# Mutating a minibinder against a Spirosoma acetyltransferase

The binder covers a mixed surface of strands, helices and loops on a GCN5-related N-acetyltransferase from Spirosoma. Hydrophobic side chains lie among polar and charged ones, and exposed stretches of backbone offer hydrogen bonds.

Target sequence: MRNTNFRSSNYSLYQFEQQDWMALKRIRLEALRLEPALFGSSLEENARLPDTSWQERLAAHNRAYFGLFLPDGDCIGLSAVTQQINLANSVVLIASYIKKQHRGQGLSKLFYDARIEWAKQHGYAKAIVSHRDTNLVSRAASQRAGFQFTHLTERVWPDGTRSNEWFYELIL

Starting minibinder, 71 residues long: RELPPLEIPMTKSQFEKLLEQASDSKPLRATLEAARRAQAGSKSDVVDLEITPDQYKNFSPEDVALLYRQL

Predicted complex (target, then binder):
């Protein structure tokens, strides 16, 4: 039985464990296939990475990946939290994806709650999240989770364009 | 907390795109250019990028966020 952070009639949220690296690989590659504009790398490139690259993502003790699962075991969403290694007692929220047909049901809140709880349990004092300025969905989700805007910076994005990345923080 | 190295396996194509995205950051770009030189002559399509605490201590939080987007 996996450790479950949340369970409802249709969804269970789990932290991925080492044995779940294939499920992580599958949902990450699916996200790249269906939402290529959201990610910094291509499906073809990520599909060529060795199995050890996926296993190593789950081996880090300062990072957690969470998945949302249907009762049949199908993974329909992914999100992660990792230590912000160049800031004291801080984490950053990354890698969020929910399959399109499961959006609009407030499921992003489940991922925010799980990652924030993980950070508190591991003694972190602050969480950081960021997104491209055009990503209004992520902006709304982070604001609903209680994050406050801190600053922006200009960045070159994978599509070659230059625009702002917006940063937010939550004091834990 | 102990500061571990940051390890990011990627293809050579992903690495060159990451280098492009780092164009405004001198510490990150210098680290990536050194890694590119270290991989010169390798026939592998996979670059196992390892960034030590001594290297990333000089990165901005925004540069580290860019690296995490690769994960």
């Amino acid at each position: 039985m996996r450790n479950t952070n949340f369970r409802s009639s249709n969804y269970s949220l789990y932290q991925f464990e080492q044995q779940d690296w294939m499920a992580l690989k599958r949902i990450r590659l699916e996200a790249l296939r269906l939402e290529p504009a959201l990610f910094g790398s291509s499906l073809e490139e990520n599909a060529r990475l060795p199995d050890t690259s996926w296993q190593e993502r789950l081996a880090a003790h300062n990072r957690a990946y969470f998945g949302l699962f249907l009762p049949d075991g199908d993974c329909i969403g992914l999100s992660a939290v990792t230590q912000q290694i160049n800031l004291a007692n801080s984490v950053v929220l990354i890698a969020s994806y929910i399959k399109k047909q499961h959006r609009g049901q407030g499921l992003s809140k489940l991922f925010y709650d799980a990652r924030i709880e993980w950070a508190k349990q591991h003694g972190y004092a602050k969480a950081i999240v960021s997104h491209r300025d055009t990503n209004l969905v992520s902006r709304a989700a982070s604001q609903r989770a209680g994050f406050q805007f801190t600053h922006l910076t200009e960045r070159v994005w994978p599509d070659g364009t230059r625009s702002n990345e917006w940063f937010y923080e939550l004091i834990l | 907390r102990e500061l571990p190295p940051l390890e990011i396996p990627m293809t050579k194509s992903q690495f060159e795109k990451l280098l492009e995205q780092a164009s405004d950051s001198k510490p990150l770009r210098a680290t990536l250019e050194a890694a590119r030189r270290a991989q010169a002559g390798s026939k592998s399509d996979v670059v196992d990028l390892e960034i030590t605490p001594d290297q990333y201590k000089n990165f901005s939080p925004e540069d580290v966020a860019l690296l995490y987007r690769q994960l």

All structures and outcomes here are computed predictions, and none has been confirmed by experiment. Each variant is made from the best design so far, called the working design, and is compared with it. Target residues are marked as such, and all others belong to the binder.

## R1P

Proline replaces the N-terminal arginine, which hydrogen-bonds to the backbone of target H122 and both bonds to and rests against target Y124. Predicted binding is essentially unchanged, so R1 stays.

Proline has no lasting contact with the target. The arginine's bonds apparently contribute little, as is plausible at a chain end where water competes for them.

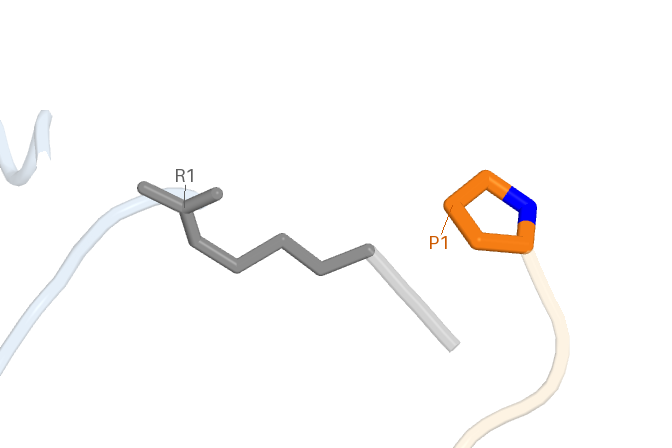
R1P, with the old binder laid onto the new pose, the old side chain gray and the new one orange; target residues, blue in close-ups, are too distant to be drawn here. Throughout, dashed lines are the polar contacts of just the one model drawn; a bond that most other predictions lack is treated as absent in the text.

## A65S

A65, in the fourth helix, only grazes target E165 and F167. With serine there, the variant is expected to bind about as well as the working design, and it is not kept.

Serine hydrogen-bonds to target E165 and sits against target F167. The new bond may only repay the cost of stripping water from its two partners.

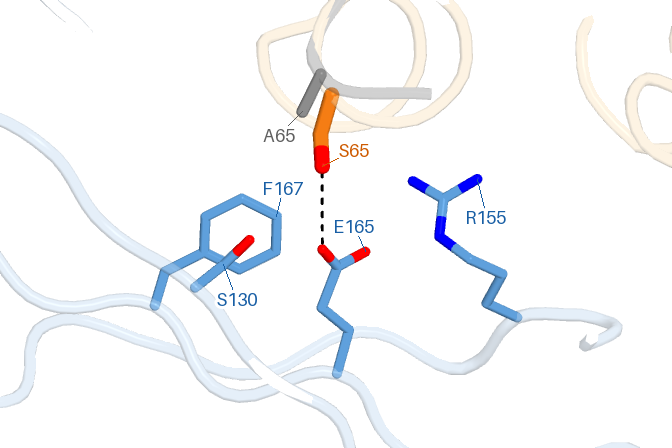
A65S with target S130, R155, E165 and F167.

## S13G

This mutation removes a first-helix side chain that hydrogen-bonds to target E45. The variant is expected to be a stronger binder and becomes the working design.

Glycine hardly reaches target E45, but Q14 gains a backbone hydrogen bond to that residue, and R69 gains one to target R28. Losing the side chain may let the binder settle into a better position.

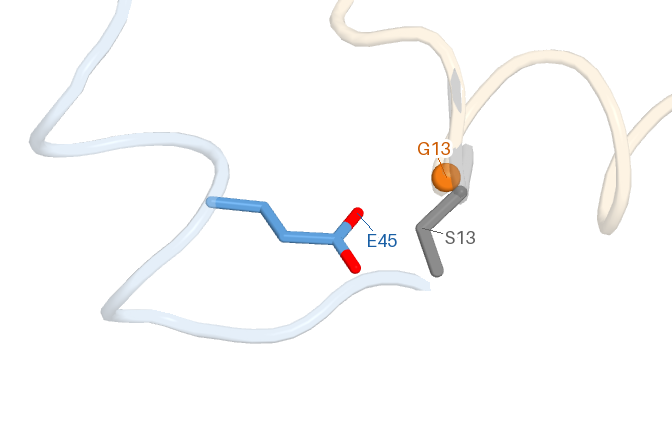
S13G beside target E45.

## G13Y

The new glycine, in marginal contact with target E45, becomes tyrosine. A weaker binder is expected, and G13 remains.

The ring lies against target E45, the backbone bond from Q14 disappears, and the binder's D45 comes near the like charge of target E45. Across glycine, serine and tyrosine, the simplest inference is that this position favors minimal bulk.

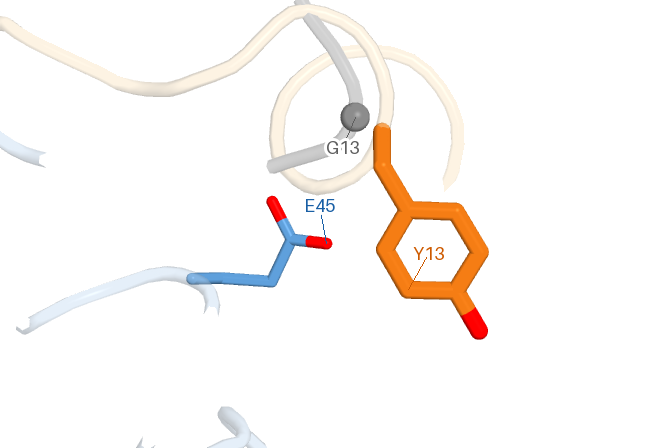
G13Y beside target E45.

## M10W

Tryptophan replaces M10, a first-strand residue that just brushes target L49. This variant is expected to be a weaker binder and is set aside.

The larger side chain makes no more contact than methionine does. Elsewhere, Q70 gains a hydrogen bond to the backbone of target G40, while E62 loses its backbone bond to target R155. The local contacts do not explain the decline.

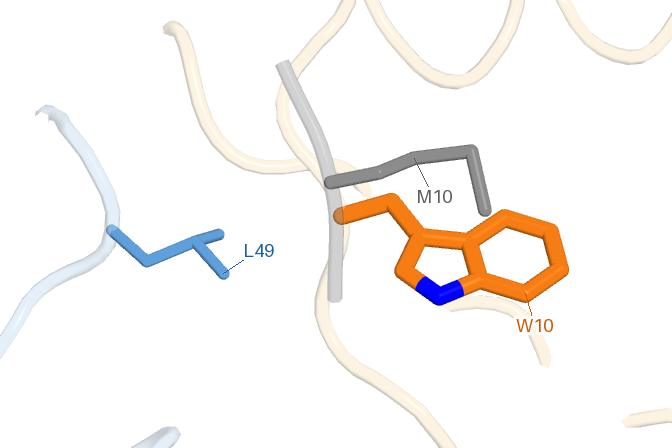
M10W near target L49.

## E62K

E62, in the fourth helix, hydrogen-bonds to target H151, lies against target T153 and F167, and makes a backbone bond to target R155. Reversing its charge is expected to give a weaker binder, so glutamate stays.

Lysine trades those contacts for a hydrogen bond to the backbone of target E154, and the salt bridge from D24 to target R162 also goes. A positive side chain probably fits poorly so near target R155.

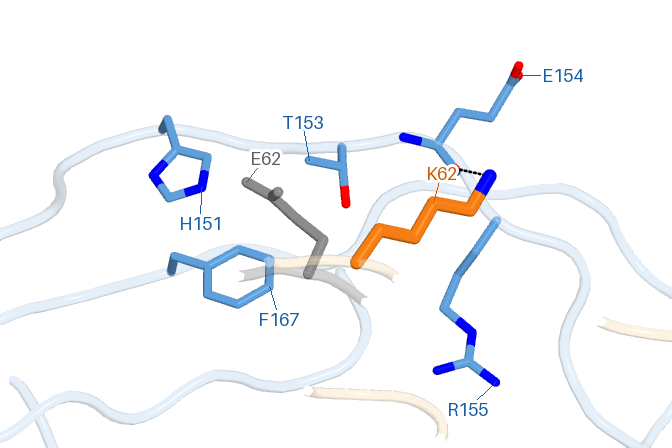
E62K with target H151, T153, E154, R155 and F167.

## P4N

Asparagine replaces P4, which skims target N62 from the N-terminal loop. The prediction is for a weaker binder, and the mutation is dropped.

Asparagine only brushes target N62 and Q83, while S60 and E62 lose backbone bonds to target N86 and R155, respectively. The loop may give up proline's rigidity without gaining a firm contact in return.

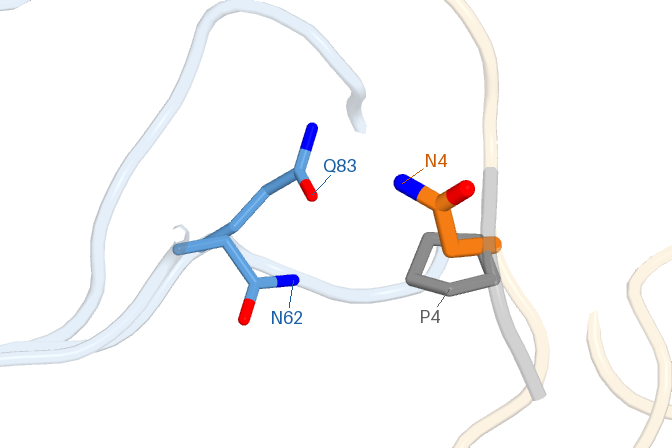
P4N near target N62 and Q83.

## Y56Q

Y56, in the third helix, rests on target I85. With glutamine in its place, the variant is expected to be a stronger binder, and Y56Q joins S13G in the working design.

Glutamine keeps the contact with target I85. Farther away, R1 gains contacts with target A88, N89 and Y124, while the Q14 backbone bond and the D24 salt bridge are among the losses. The benefit may come from a shift of the whole binder, since the local contacts offer no clear explanation.

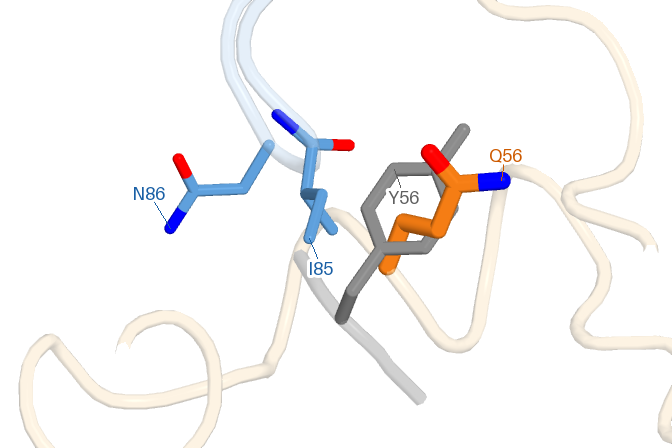
Y56Q with target I85 and N86.

## P61V

Valine replaces P61, which begins the fourth helix and has no stable target contact in the current working design. A much weaker binder is expected, so proline is retained.

Valine meets target F167 and E62 recovers its earlier contacts, but L67 loses target I85 and Q70 loses its backbone bond to target R57. Proline often suits the start of a helix, and here it may position the residues that follow.

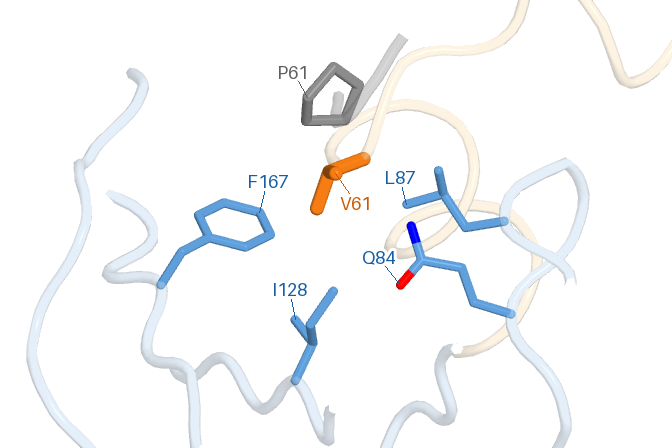
P61V, with the old binder laid onto the new pose, among target Q84, L87, I128 and F167.

## A65L

A65, now in glancing contact with target R155, becomes leucine. The variant is expected to be a weaker binder and is not carried forward.

Leucine reaches target V92 and F167, a reasonable hydrophobic match, yet the N-terminal loop loses contacts with target Q83, N89 and Y124. Since serine is tolerated in an earlier background, the extra bulk may be nudging the binder out of place.

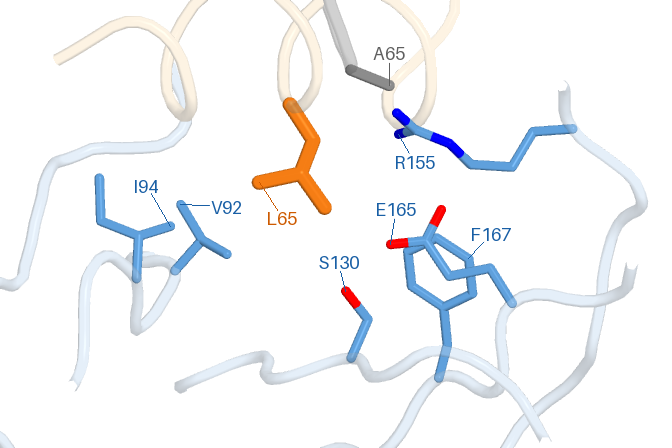
A65L among target V92, I94, S130, R155, E165 and F167.

## L67Y

L67 leans on target I85 from the fourth helix. Tyrosine here is expected to make a much weaker binder, and leucine stays.

The ring still meets target I85, but E2 and L3 lose their hold on target Q83, and R1 loses target N89. Accommodating a long, rigid side chain probably changes how the binder sits around this target loop.

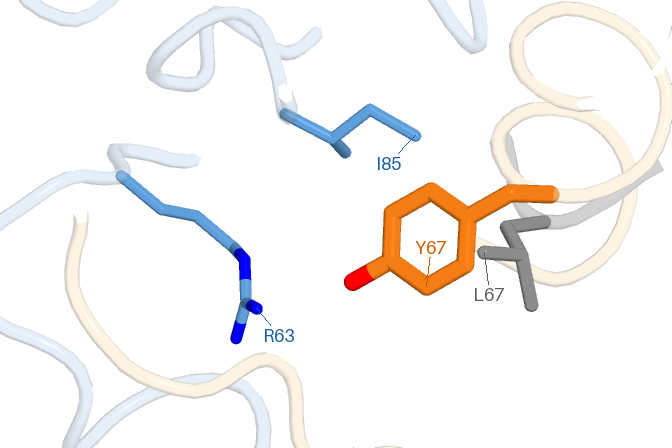
L67Y with target R63 and I85.

## P4Q

Glutamine replaces P4, which at this stage lightly touches target N62 and Q83. The result is expected to be a stronger binder, so the working design takes on P4Q.

Glutamine lies against target N62 and makes a backbone hydrogen bond to target Q83. Q56 also gains a bond to the backbone of target N86, as F59 loses its bond to that residue. Given the earlier asparagine result, removing proline seems insufficient, and glutamine's extra reach may matter.

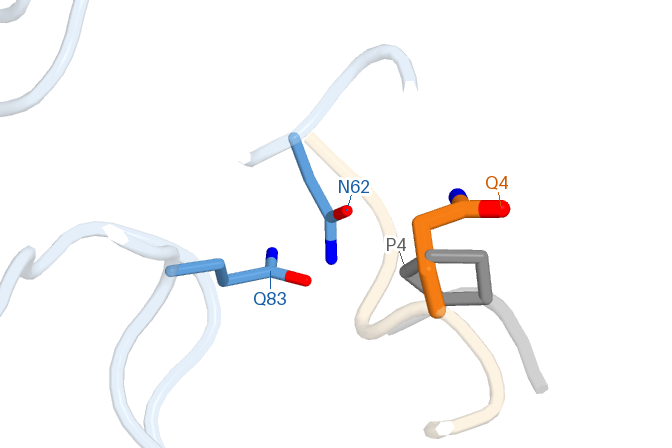
P4Q with target N62 and Q83.

## L71F

The C-terminal leucine sits against target R63 and I94 and makes backbone hydrogen bonds to target R28, R57 and Y65. Changing it to phenylalanine is expected to yield a weaker binder, so L71 remains.

The ring adds a contact with target T82, but the bond to target R28 is lost, as are R69's contact with target F39 and its backbone bond to target G40. The larger residue may displace the end of the chain from these partners.

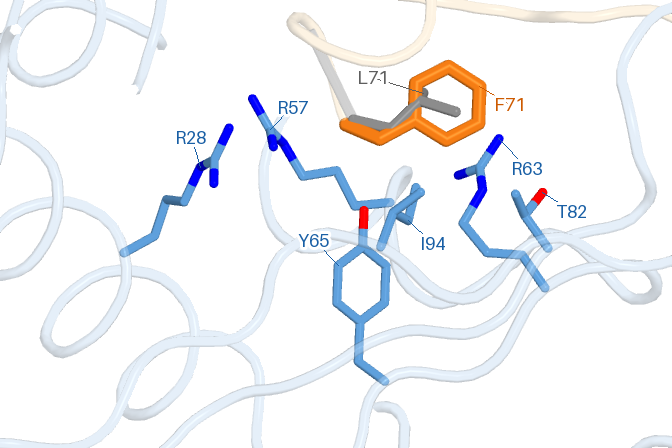
L71F among target R28, R57, R63, Y65, T82 and I94.

## Q4N

This mutation shortens Q4, which contacts target N62 and has a backbone bond to target Q83. The variant is expected to be a weaker binder, and glutamine is kept.

Asparagine preserves both interactions, so local contacts do not explain the difference. The distant R69 loses contacts with target F39 and G40 while gaining a backbone bond to target R28, which suggests a shift in the binder's placement.

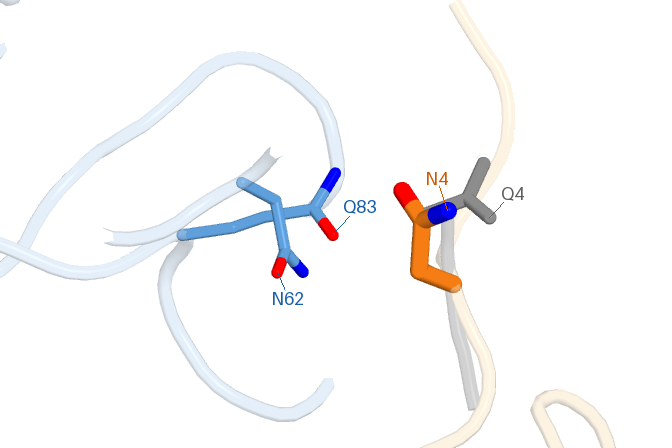
Q4N with target N62 and Q83.

## Q14N

Q14, lying against target S41 and E45 from the first helix, becomes asparagine. Expected binding is about the same, and the working design keeps Q14.

The shorter amide reaches both partners, so its exact length seems unimportant here.

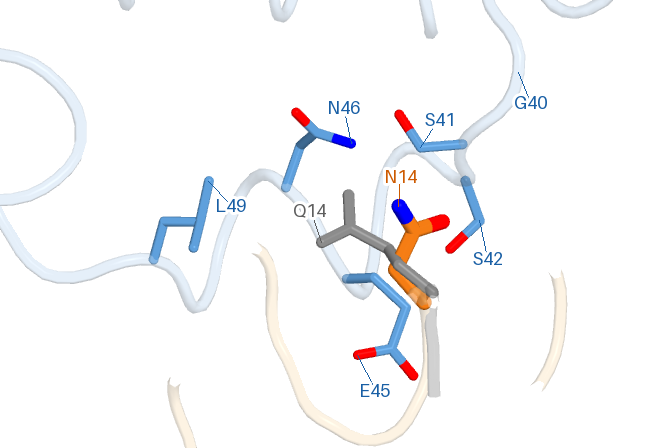
Q14N with target G40, S41, S42, E45, N46 and L49.

## V64L

Leucine replaces V64, a fourth-helix residue in contact with target I85. Neither a stronger nor a weaker binder is expected, so valine stays.

Leucine touches target I85 and N86, and F59 also reaches target I85, while R69 loses target F39. There appears to be room for the added carbon, but no net benefit.

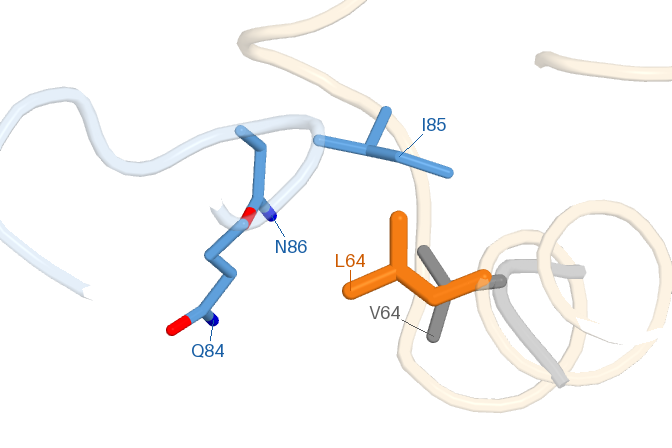
V64L beside target Q84, I85 and N86.

## R1S

R1 now rests against target A88, N89 and Y124 and hydrogen-bonds to the backbone of target H122. Serine leaves predicted binding about level and is not adopted.

It keeps the interactions with target H122 and Y124 and makes a backbone bond to target N89. Together with R1P, this suggests that the arginine side chain is dispensable.

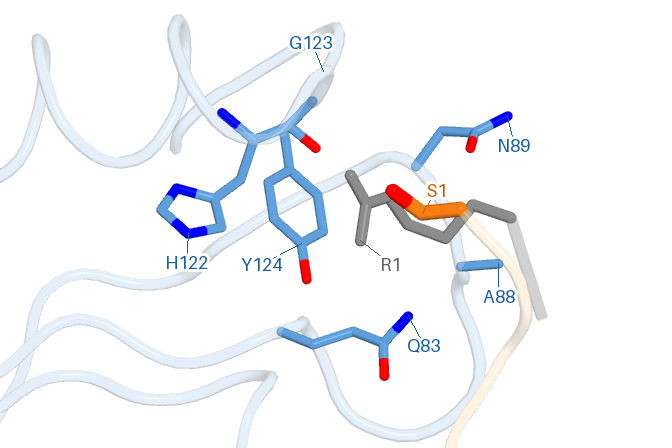
R1S among target Q83, A88, N89, H122, G123 and Y124.

## Y68F

Y68, in the fourth helix, nestles among target T82, I85, V92 and I94 and hydrogen-bonds to the backbone of target I85. Removing its hydroxyl is expected to produce a weaker binder, so tyrosine stays.

Phenylalanine keeps those neighbors and adds target Q84, but it cannot form the hydrogen bond. That bond probably helps anchor the ring, although R69 also loses its contact with target F39.

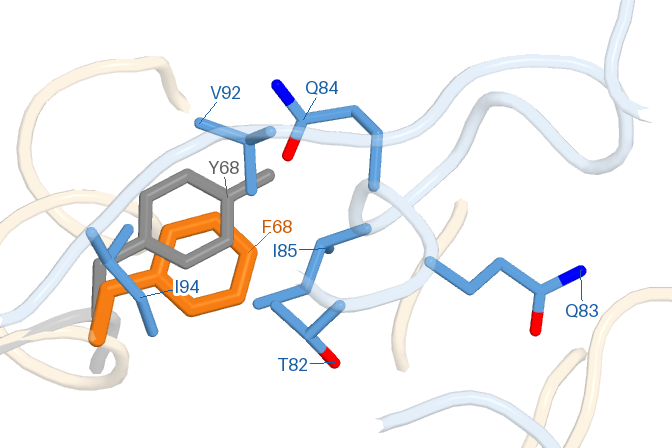
Y68F among target T82, Q83, Q84, I85, V92 and I94.

## The design with P4Q, S13G and Y56Q

The best design overall carries P4Q, S13G and Y56Q, and it is expected to be a much stronger binder than the starting sequence. Its interface is predicted with confidence.

Final sequence: RELQPLEIPMTKGQFEKLLEQASDSKPLRATLEAARRAQAGSKSDVVDLEITPDQQKNFSPEDVALLYRQL

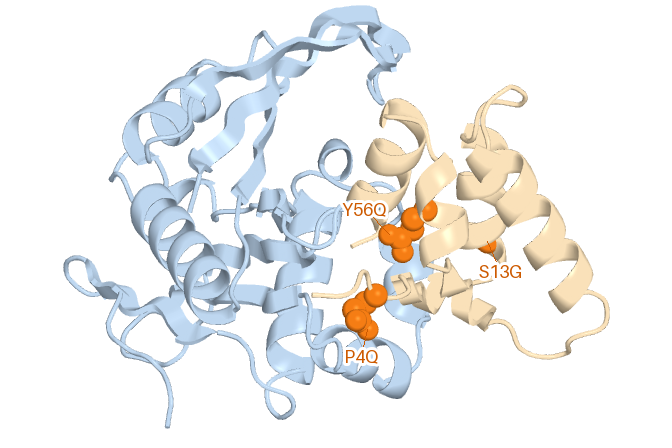
The final complex, with the target pale blue, the binder pale orange and the side chains changed by P4Q, S13G and Y56Q as orange spheres.

## What this target wants from a binder

The predictions favor a binder that surrounds target I85, here with L6, Q56, V64, L67 and Y68. Glutamine is preferred to tyrosine at 56, either valine or leucine serves at 64, and leucine is strongly preferred to tyrosine at 67. Position 68 favors tyrosine, whose ring covers hydrophobic strand residues while its hydroxyl bonds to the target's backbone.

Around this center, the modelled interface uses backbone hydrogen bonds near both ends of the binder, with glutamine favored at 4 and leucine at 71. Glycine at 13, proline at 61 and glutamate at 62 are also favored, although none makes a firm contact in the final complex. Positions 1 and 14 tolerate the replacements tried.

The predictions argue against added bulk at 10, 13, 65, 67 and 71, and against asparagine at 4, valine at 61 and lysine at 62. Several of these mutations gain a local contact while others are lost far away, so a change is best judged across the whole interface.